# Mutations in a nanobody designed against a planthopper Mss4-like protein

The starting design was a 115-residue nanobody (VHH) modelled against an Mss4-like protein from Delphacidae. All structures and binding outcomes here are predictions, with no measurements behind them.

Target sequence: MEKEQTLNIDELKEENGKNKRKLVCSFCPSVILIAGDGLYTEIEFALPTMTKQKGSDEVVEDQLSRYWRVANMYDFHNVGFSNTVDRNGQKKYLTCAECDMGPIGFFDTETKLSYVALARVKHEQ

Starting design: QVQLQESGGGLVQAGGSLRLSCAASGSIDSLFVMTWYRQAPGKQREWVATMISSGSTTYASSVEGRFTLSRDNAKNTVYLQMNSLKPEDTAVYYCNLLYDYPRYWGQGTQVTVSS

The two are predicted to dock like this:
């Protein structure tokens, strides 16, 4: 996994802010989102360190700020919900539904917007 | 509870074609994510292809260019057209709804490709 600060945003987003590349799980070959369906968004949100979501109790967080915003969860080709909670119970974590690795992002239950961290997925042509 | 029924499997020679069907019984929302998986003997189940309700499709690299998804909205059915079949495509094929919790796995449909 690349650290967030080493990502070249200009290679990853279109001029209109949309993802130039499809998003692929970092641990299996499944596609999460096709090109054009995510909008680059800077929002401060910490995610727990990636692990197999089943059975993990450790909470070490990565502070992240670079996300693909997805307005309609039915635009995802592959995503699942890992847990109901961030600390406040207002966000759900997103995971790869095929391999259960995550969190790859979060879902805001009030706005119904989903956010996939750039640092938590592969960007493939 | 929506049930999915896979059909269309069979025995075919390498280079041949089959069309699988994934039919939903009962009412579903107009929004869905429907995924095909396959499992060969002695292997883990692997992702094959996905169609979302907008009509967008994605494919595993091992089948891209040979397999094509389509759907008939009136029948709540997604089809997997499999062309240029290879012995490596031999497996039980399953379809599944991504947001159906817990995920339901049917009996699948057997595809056997002889050399």
């Amino acid at each position: 996994m690349e650290k967030e600060q080493t990502l070249n945003i200009d290679e990853l987003k279109e001029e209109n802010g949309k993802n130039k590349r499809k998003l692929v799980c970092s641990f299996c070959p499944s596609v999460i989102l096709i090109a054009g369906d995510g909008l680059y968004t800077e929002i401060e949100f910490a995610l727990p360190t990636m692990t197999k979501q089943k059975g993990s109790d450790e909470v070490v967080e990565d502070q992240l700020s670079r996300y693909w915003r997805v307005a309609n969860m039915y635009d995802f080709h592959n995503v699942g919900f890992s847990n109901t909670v961030d600390r406040n119970g207002q966000k759900k974590y997103l995971t790869c539904a095929e391999c259960d690795m995550g969190p790859i992002g979060f879902f805001d239950t009030e706005t119904k917007l989903s956010y996939v961290a750039l640092a938590r997925v592969k960007h493939e042509q | 509870q929506v049930q999915l029924q896979e059909s269309g499997g069979g025995l075919v020679q390498a280079g041949g074609s089959l069309r699988l069907s994934c039919a939903a019984s009962g009412s579903i929302d107009s929004l869905f994510v429907m995924t095909w998986y396959r499992q060969a003997p002695g292997k883990q189940r692997e992702w094959v292809a996905t169609m979302i309700s907008s009509g967008s499709t994605t494919y595993a690299s091992s089948v891209e260019g040979r397999f094509t998804l389509s759907r008939d909205n009136a029948k709540n059915t997604v089809y997997l057209q499999m062309n240029s079949l290879k012995p490596e495509d031999t497996a039980v094929y399953y379809c599944n709804l991504l947001y159906d919790y817990p995920r339901y796995w049917g009996q699948g449909t057997q595809v056997t490709v002889s050399s």

Residues are numbered sequentially along each chain, not by an antibody scheme. The binder sat mainly on the target's Met73–Val79 stretch, with CDR1 against Tyr74, CDR2 against Asp75 and His77, and CDR3 against Met73, Tyr74, Asn78 and Val79. Framework residues Tyr37 and Trp47 covered target Glu98 and Pro29–Val31, respectively. Each variant was made from, and compared with, the best design so far.

## Leu31→Gly

The binder's Leu31, in CDR1, packed against target Tyr74. On a quick pass, glycine seemed to hurt predicted binding badly. No reliable pose emerged. The lost packing may have mattered in this particular design, although it hardly explained so large a fall.

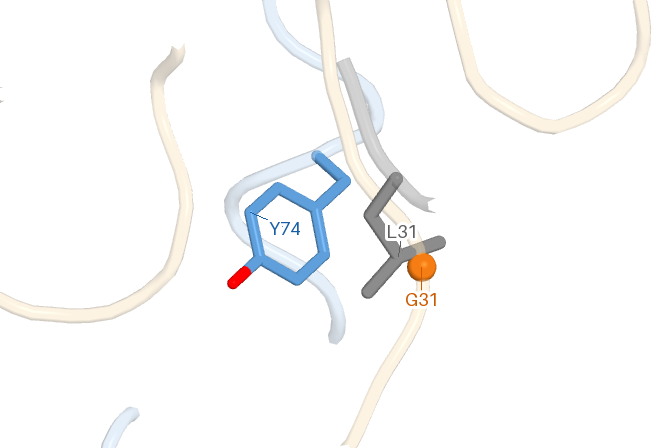
Leu31→Gly beside target Tyr74, with the old side chain gray, the new residue orange and the target blue, as in all close-ups. The close-ups each come from a single predicted structure, whose polar contacts are dashed; the text goes by what most predictions agree on, which may be fewer bonds.

## Leu98→Pro

In the binder's CDR3, Leu98 rested on target Asn78. With proline, the target was predicted to be held far more weakly. The complex could not be modelled with confidence. Proline restricts the backbone and lacks leucine's reach, and either could have disturbed the base of the loop.

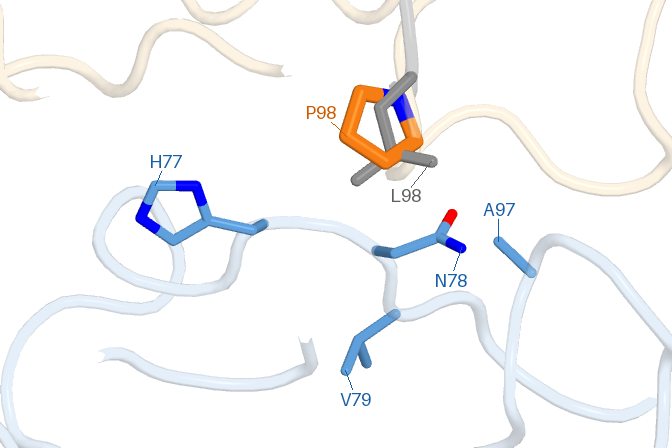
Leu98→Pro with target His77, Asn78, Val79 and Ala97.

## Arg103→Ser

The binder's Arg103, also in CDR3, only grazed target Ala97. What followed from changing it to serine was a large predicted impairment. The binder found no convincing position, which so faint a contact did not explain.

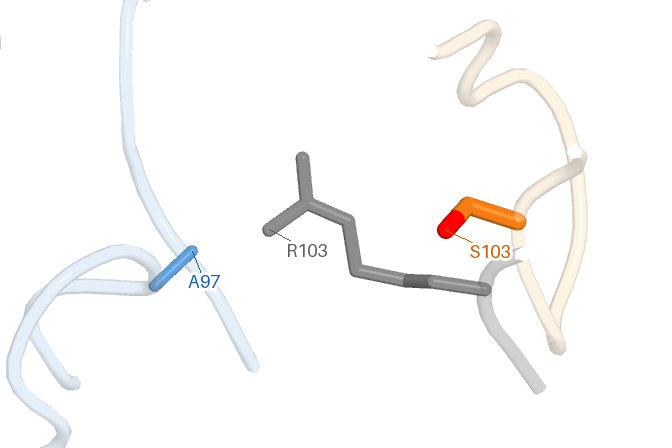
Arg103→Ser near target Ala97, with the variant laid onto the earlier pose.

## Ser53→Gly

Ser53, in the binder's CDR2, lay at the edge of target Tyr74. Glycine appeared very harmful to computed binding. The pose became uncertain, perhaps because the loop was more flexible, and the starting design remained the best so far.

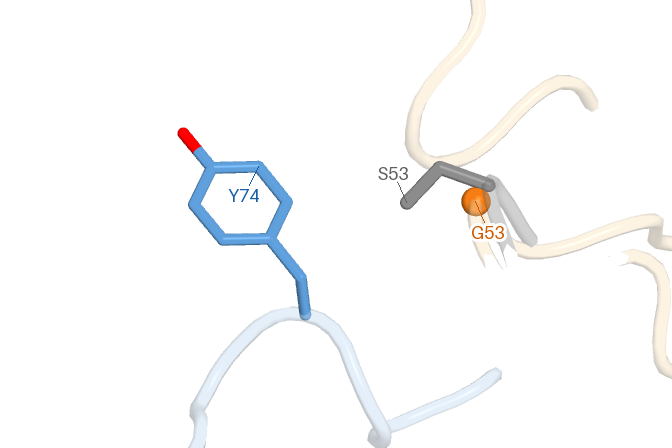
Ser53→Gly near target Tyr74, with the variant laid onto the earlier pose.

## Pro102→Asn

The binder's Pro102, in CDR3, had no lasting contact with the target. With asparagine, the target was expected to be held more tightly, and the mutation was carried forward.

Asn102 made no steady contact either, but the interface shifted. Binder Tyr37 gained a hydrogen bond to target Asn78, and binder Arg45 one to the backbone of target Glu98. Leu98 moved from target Asn78 to Met73, while Val33 and Ser56 lost their contacts with target His77. Removing proline's constraint may have let CDR3, and the framework with it, settle better.

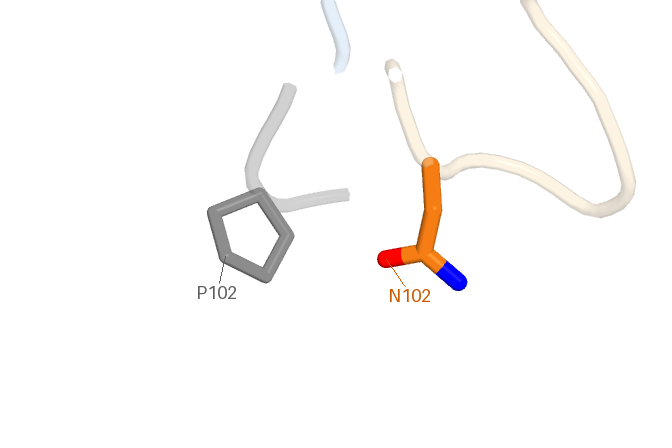
Pro102→Asn, with the old binder laid onto the new pose and no target residue near enough to draw.

## Thr58→Gly

In CDR2, the binder's Thr58 both hydrogen-bonded to and packed on target His77. The change to glycine brought a large predicted impairment. Gly58 scarcely reached the histidine, suggesting that threonine's hydroxyl and methyl groups suited this polar, aromatic ring.

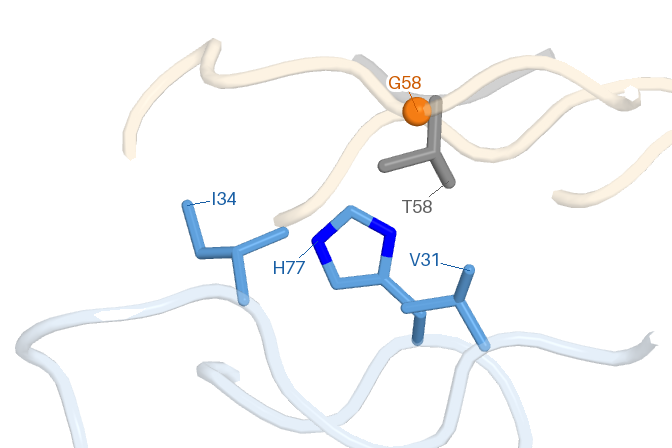
Thr58→Gly with target Val31, Ile34 and His77.

## Leu31→Gly in the Asn102 design

The binder's Leu31 still packed on target Tyr74 when glycine was tried again. This time the mutation seemed to help predicted binding, and it was kept. Gly31 only brushed the tyrosine. Since Asn102 alone distinguished the two backgrounds, the shifted interface probably made leucine's bulk unnecessary.

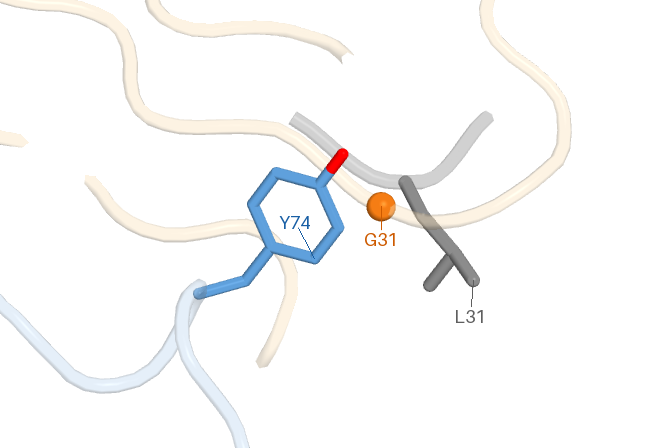
Leu31→Gly in the Asn102 design, beside target Tyr74.

## Asp100→Lys

The binder's Asp100, in CDR3, hydrogen-bonded through its backbone to target Tyr74. With lysine, the modelled hold on the target was much weaker. That bond survived, but binder Tyr37 and Trp47 lost contact with target Asn78, and Thr50 lost its hydrogen bond to the target's His77 backbone. A positive charge here may have unsettled the loop and shifted the binder.

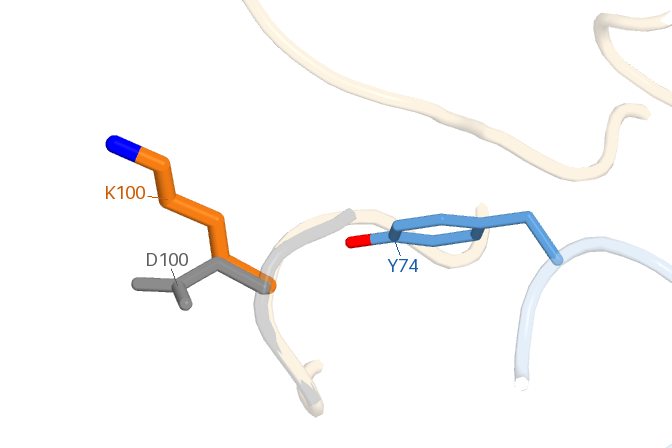
Asp100→Lys beside target Tyr74.

## Leu98→Tyr

By this stage the binder's Leu98 packed on target Met73 and Phe81. Changing it to tyrosine severely impaired predicted binding. Tyr98 kept Met73 but exchanged Phe81 for Tyr74. Binder Tyr37 and Trp47 lost their contacts with target Asn78, and Trp47 its backbone hydrogen bond to target Glu98. The larger ring probably fitted this hydrophobic patch poorly and displaced the framework.

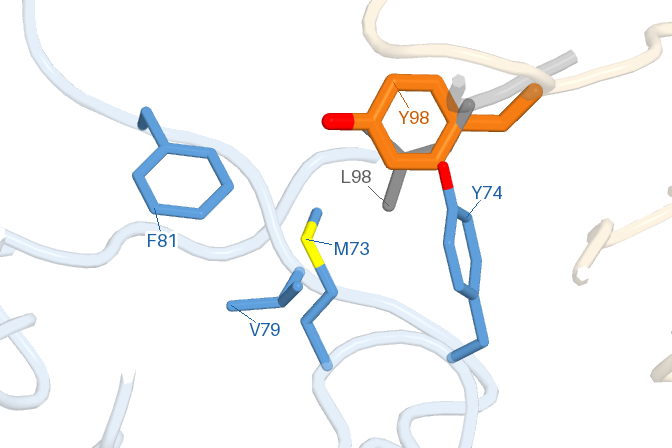
Leu98→Tyr with target Met73, Tyr74, Val79 and Phe81.

## Ser56→Ile

The binder's Ser56, in CDR2, had regained its hydrogen bond to target His77. Isoleucine seemed to help computed binding and joined Gly31 and Asn102 in the best design so far. Ile56 packed on target Ile34, and binder Tyr37 gained packing on target Ala97. Pairing nonpolar side chains was probably worth more than the hydrogen bond, particularly as Thr58 also engaged His77.

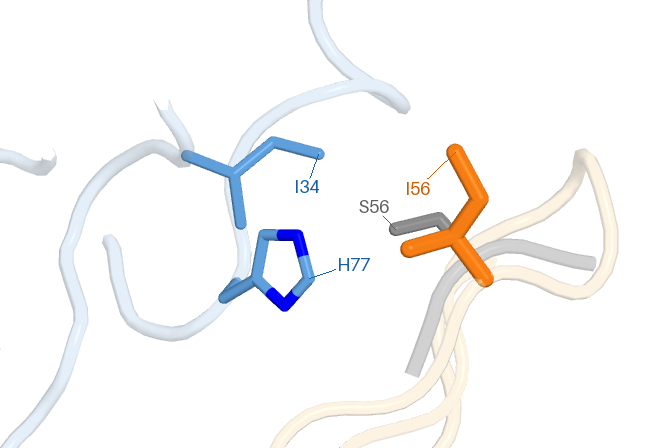
Ser56→Ile with target Ile34 and His77.

## Gly31→Asn

The binder's Gly31 now made a backbone hydrogen bond to target Tyr74. With asparagine, the target was predicted to be held about equally tightly, so glycine stayed. Asn31 packed on the tyrosine instead, and binder Thr35 gained a hydrogen bond to the target's His77 backbone. These exchanges apparently balanced out.

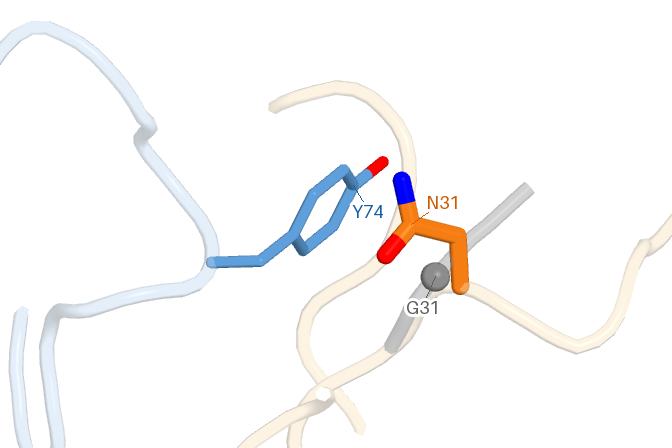
Gly31→Asn beside target Tyr74.

## Ser30→Ala

In CDR1, the binder's Ser30 hydrogen-bonded to target Tyr74. The change to alanine had no net predicted effect and was not kept. Ala30 made only glancing contact, so the bond probably added little, as is common where water can substitute.

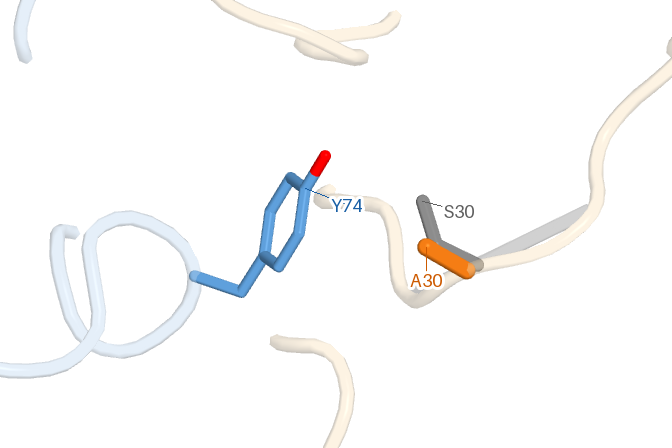
Binder Ser30→Ala beside target Tyr74.

## Thr58→Pro

The binder's Thr58 retained its hydrogen bond and packing with target His77. Proline appeared to hurt predicted binding greatly. No dependable pose was found. Like glycine, proline could not supply the hydroxyl, and it may also have distorted the backbone.

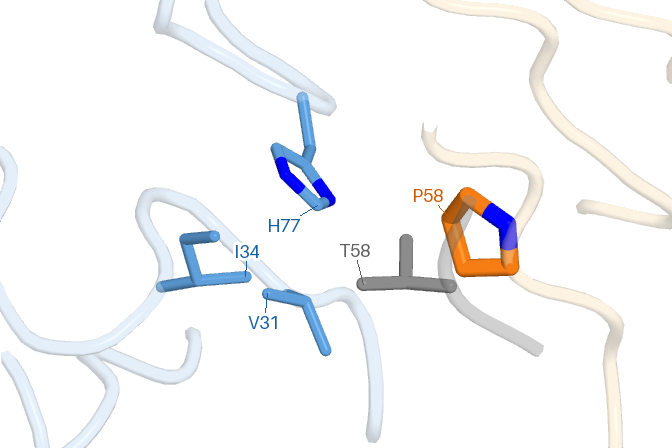
Thr58→Pro with target Val31, Ile34 and His77.

## Leu98→Ile

Isoleucine was next tried for the binder's Leu98, which lay against target Met73 and Phe81. The expected hold on the target was far weaker. Ile98 merely skimmed target Tyr74 and Val79. Binder Ile56 gained packing on target His77, but Trp47 lost target Asn78 and Ser53 lost target Tyr74. Isoleucine matches leucine in size but branches nearer the backbone, so shape probably mattered as well as hydrophobicity.

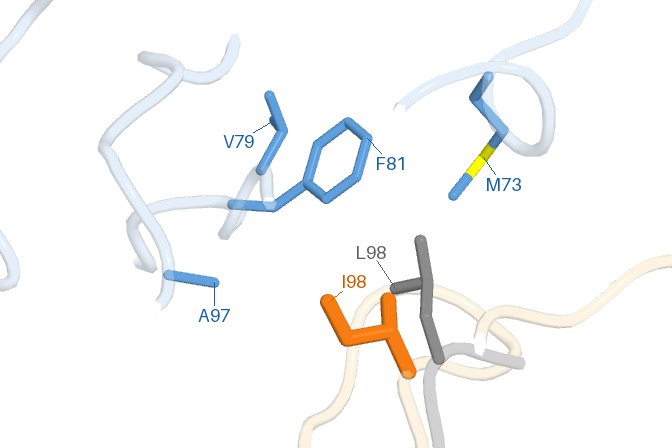
Leu98→Ile with target Met73, Val79, Phe81 and Ala97.

## Val33→Ala

The binder's Val33, in CDR1, packed on target Tyr74. Shortening it to alanine impaired predicted binding, though less severely than the other losses. Ala33 made only faint contact with target Tyr74 and Phe76, and binder Thr50 lost a hydrogen bond to target Asn78. Valine's methyl groups probably filled space beside the tyrosine ring.

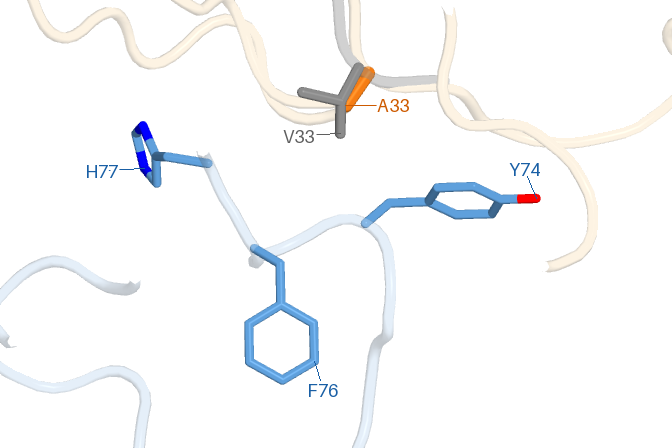
Val33→Ala with target Tyr74, Phe76 and His77.

## Asp100→Tyr

The binder's Asp100, with its backbone hydrogen bond to target Tyr74, was changed to tyrosine. This seemed neutral for predicted binding, and aspartate was retained. The backbone bond persisted. A negative charge thus appeared dispensable, suggesting that lysine's penalty came from its own charge or flexibility.

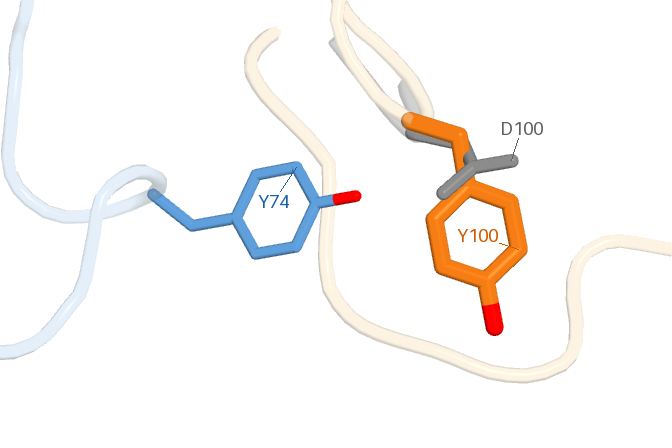
Binder Asp100→Tyr beside target Tyr74.

## The final design

The best design overall carried Leu31→Gly, Ser56→Ile and Pro102→Asn. It was predicted to bind far better than the start, with a confidently modelled interface.

Final design: QVQLQESGGGLVQAGGSLRLSCAASGSIDSGFVMTWYRQAPGKQREWVATMISSGITTYASSVEGRFTLSRDNAKNTVYLQMNSLKPEDTAVYYCNLLYDYNRYWGQGTQVTVSS

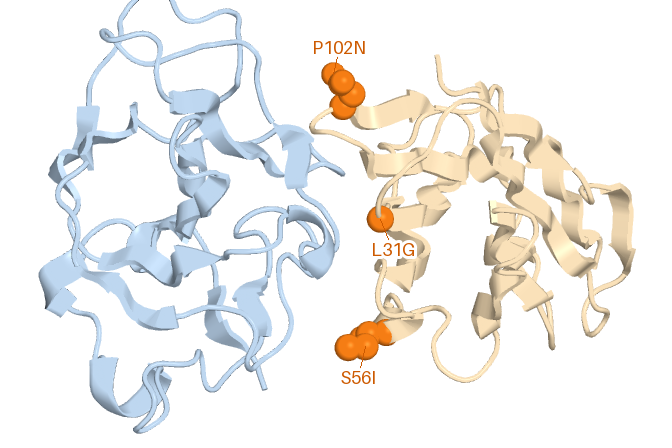
The final complex, with the target pale blue, the binder pale orange and side chains that differ from the start as orange spheres.

## What the predictions favor

The predictions favored a binder centred on target Tyr74, His77 and Asn78, with nonpolar packing on either side. Tyr74 was best served by Val33's compact hydrophobic side chain and by backbone hydrogen bonds, with some side-chain freedom at binder positions 30, 31 and 100. His77 suited small hydroxyl-bearing residues, notably Thr58, alongside Thr50 and packing from Ile52. Target Met73 and Phe81 favored leucine at binder position 98, with Tyr101 on the same patch, and target Ile34 favored a hydrophobic partner at position 56.

The framework also carried part of the modelled interface. Tyr37 and Trp47 engaged target Asn78 and Glu98, and Arg45 formed a salt bridge with the target's Asp100. Several of the worst variants lost framework contact with Asn78.

In the binder, the predictions argued against glycine or proline at 58, proline, tyrosine or isoleucine at 98, lysine at 100 and alanine at 33. Glycine at 53 and serine at 103 were also disfavored, though tested only in the starting design. Asparagine was preferred to proline at 102, and glycine at 31 was favored only once that mutation was in place.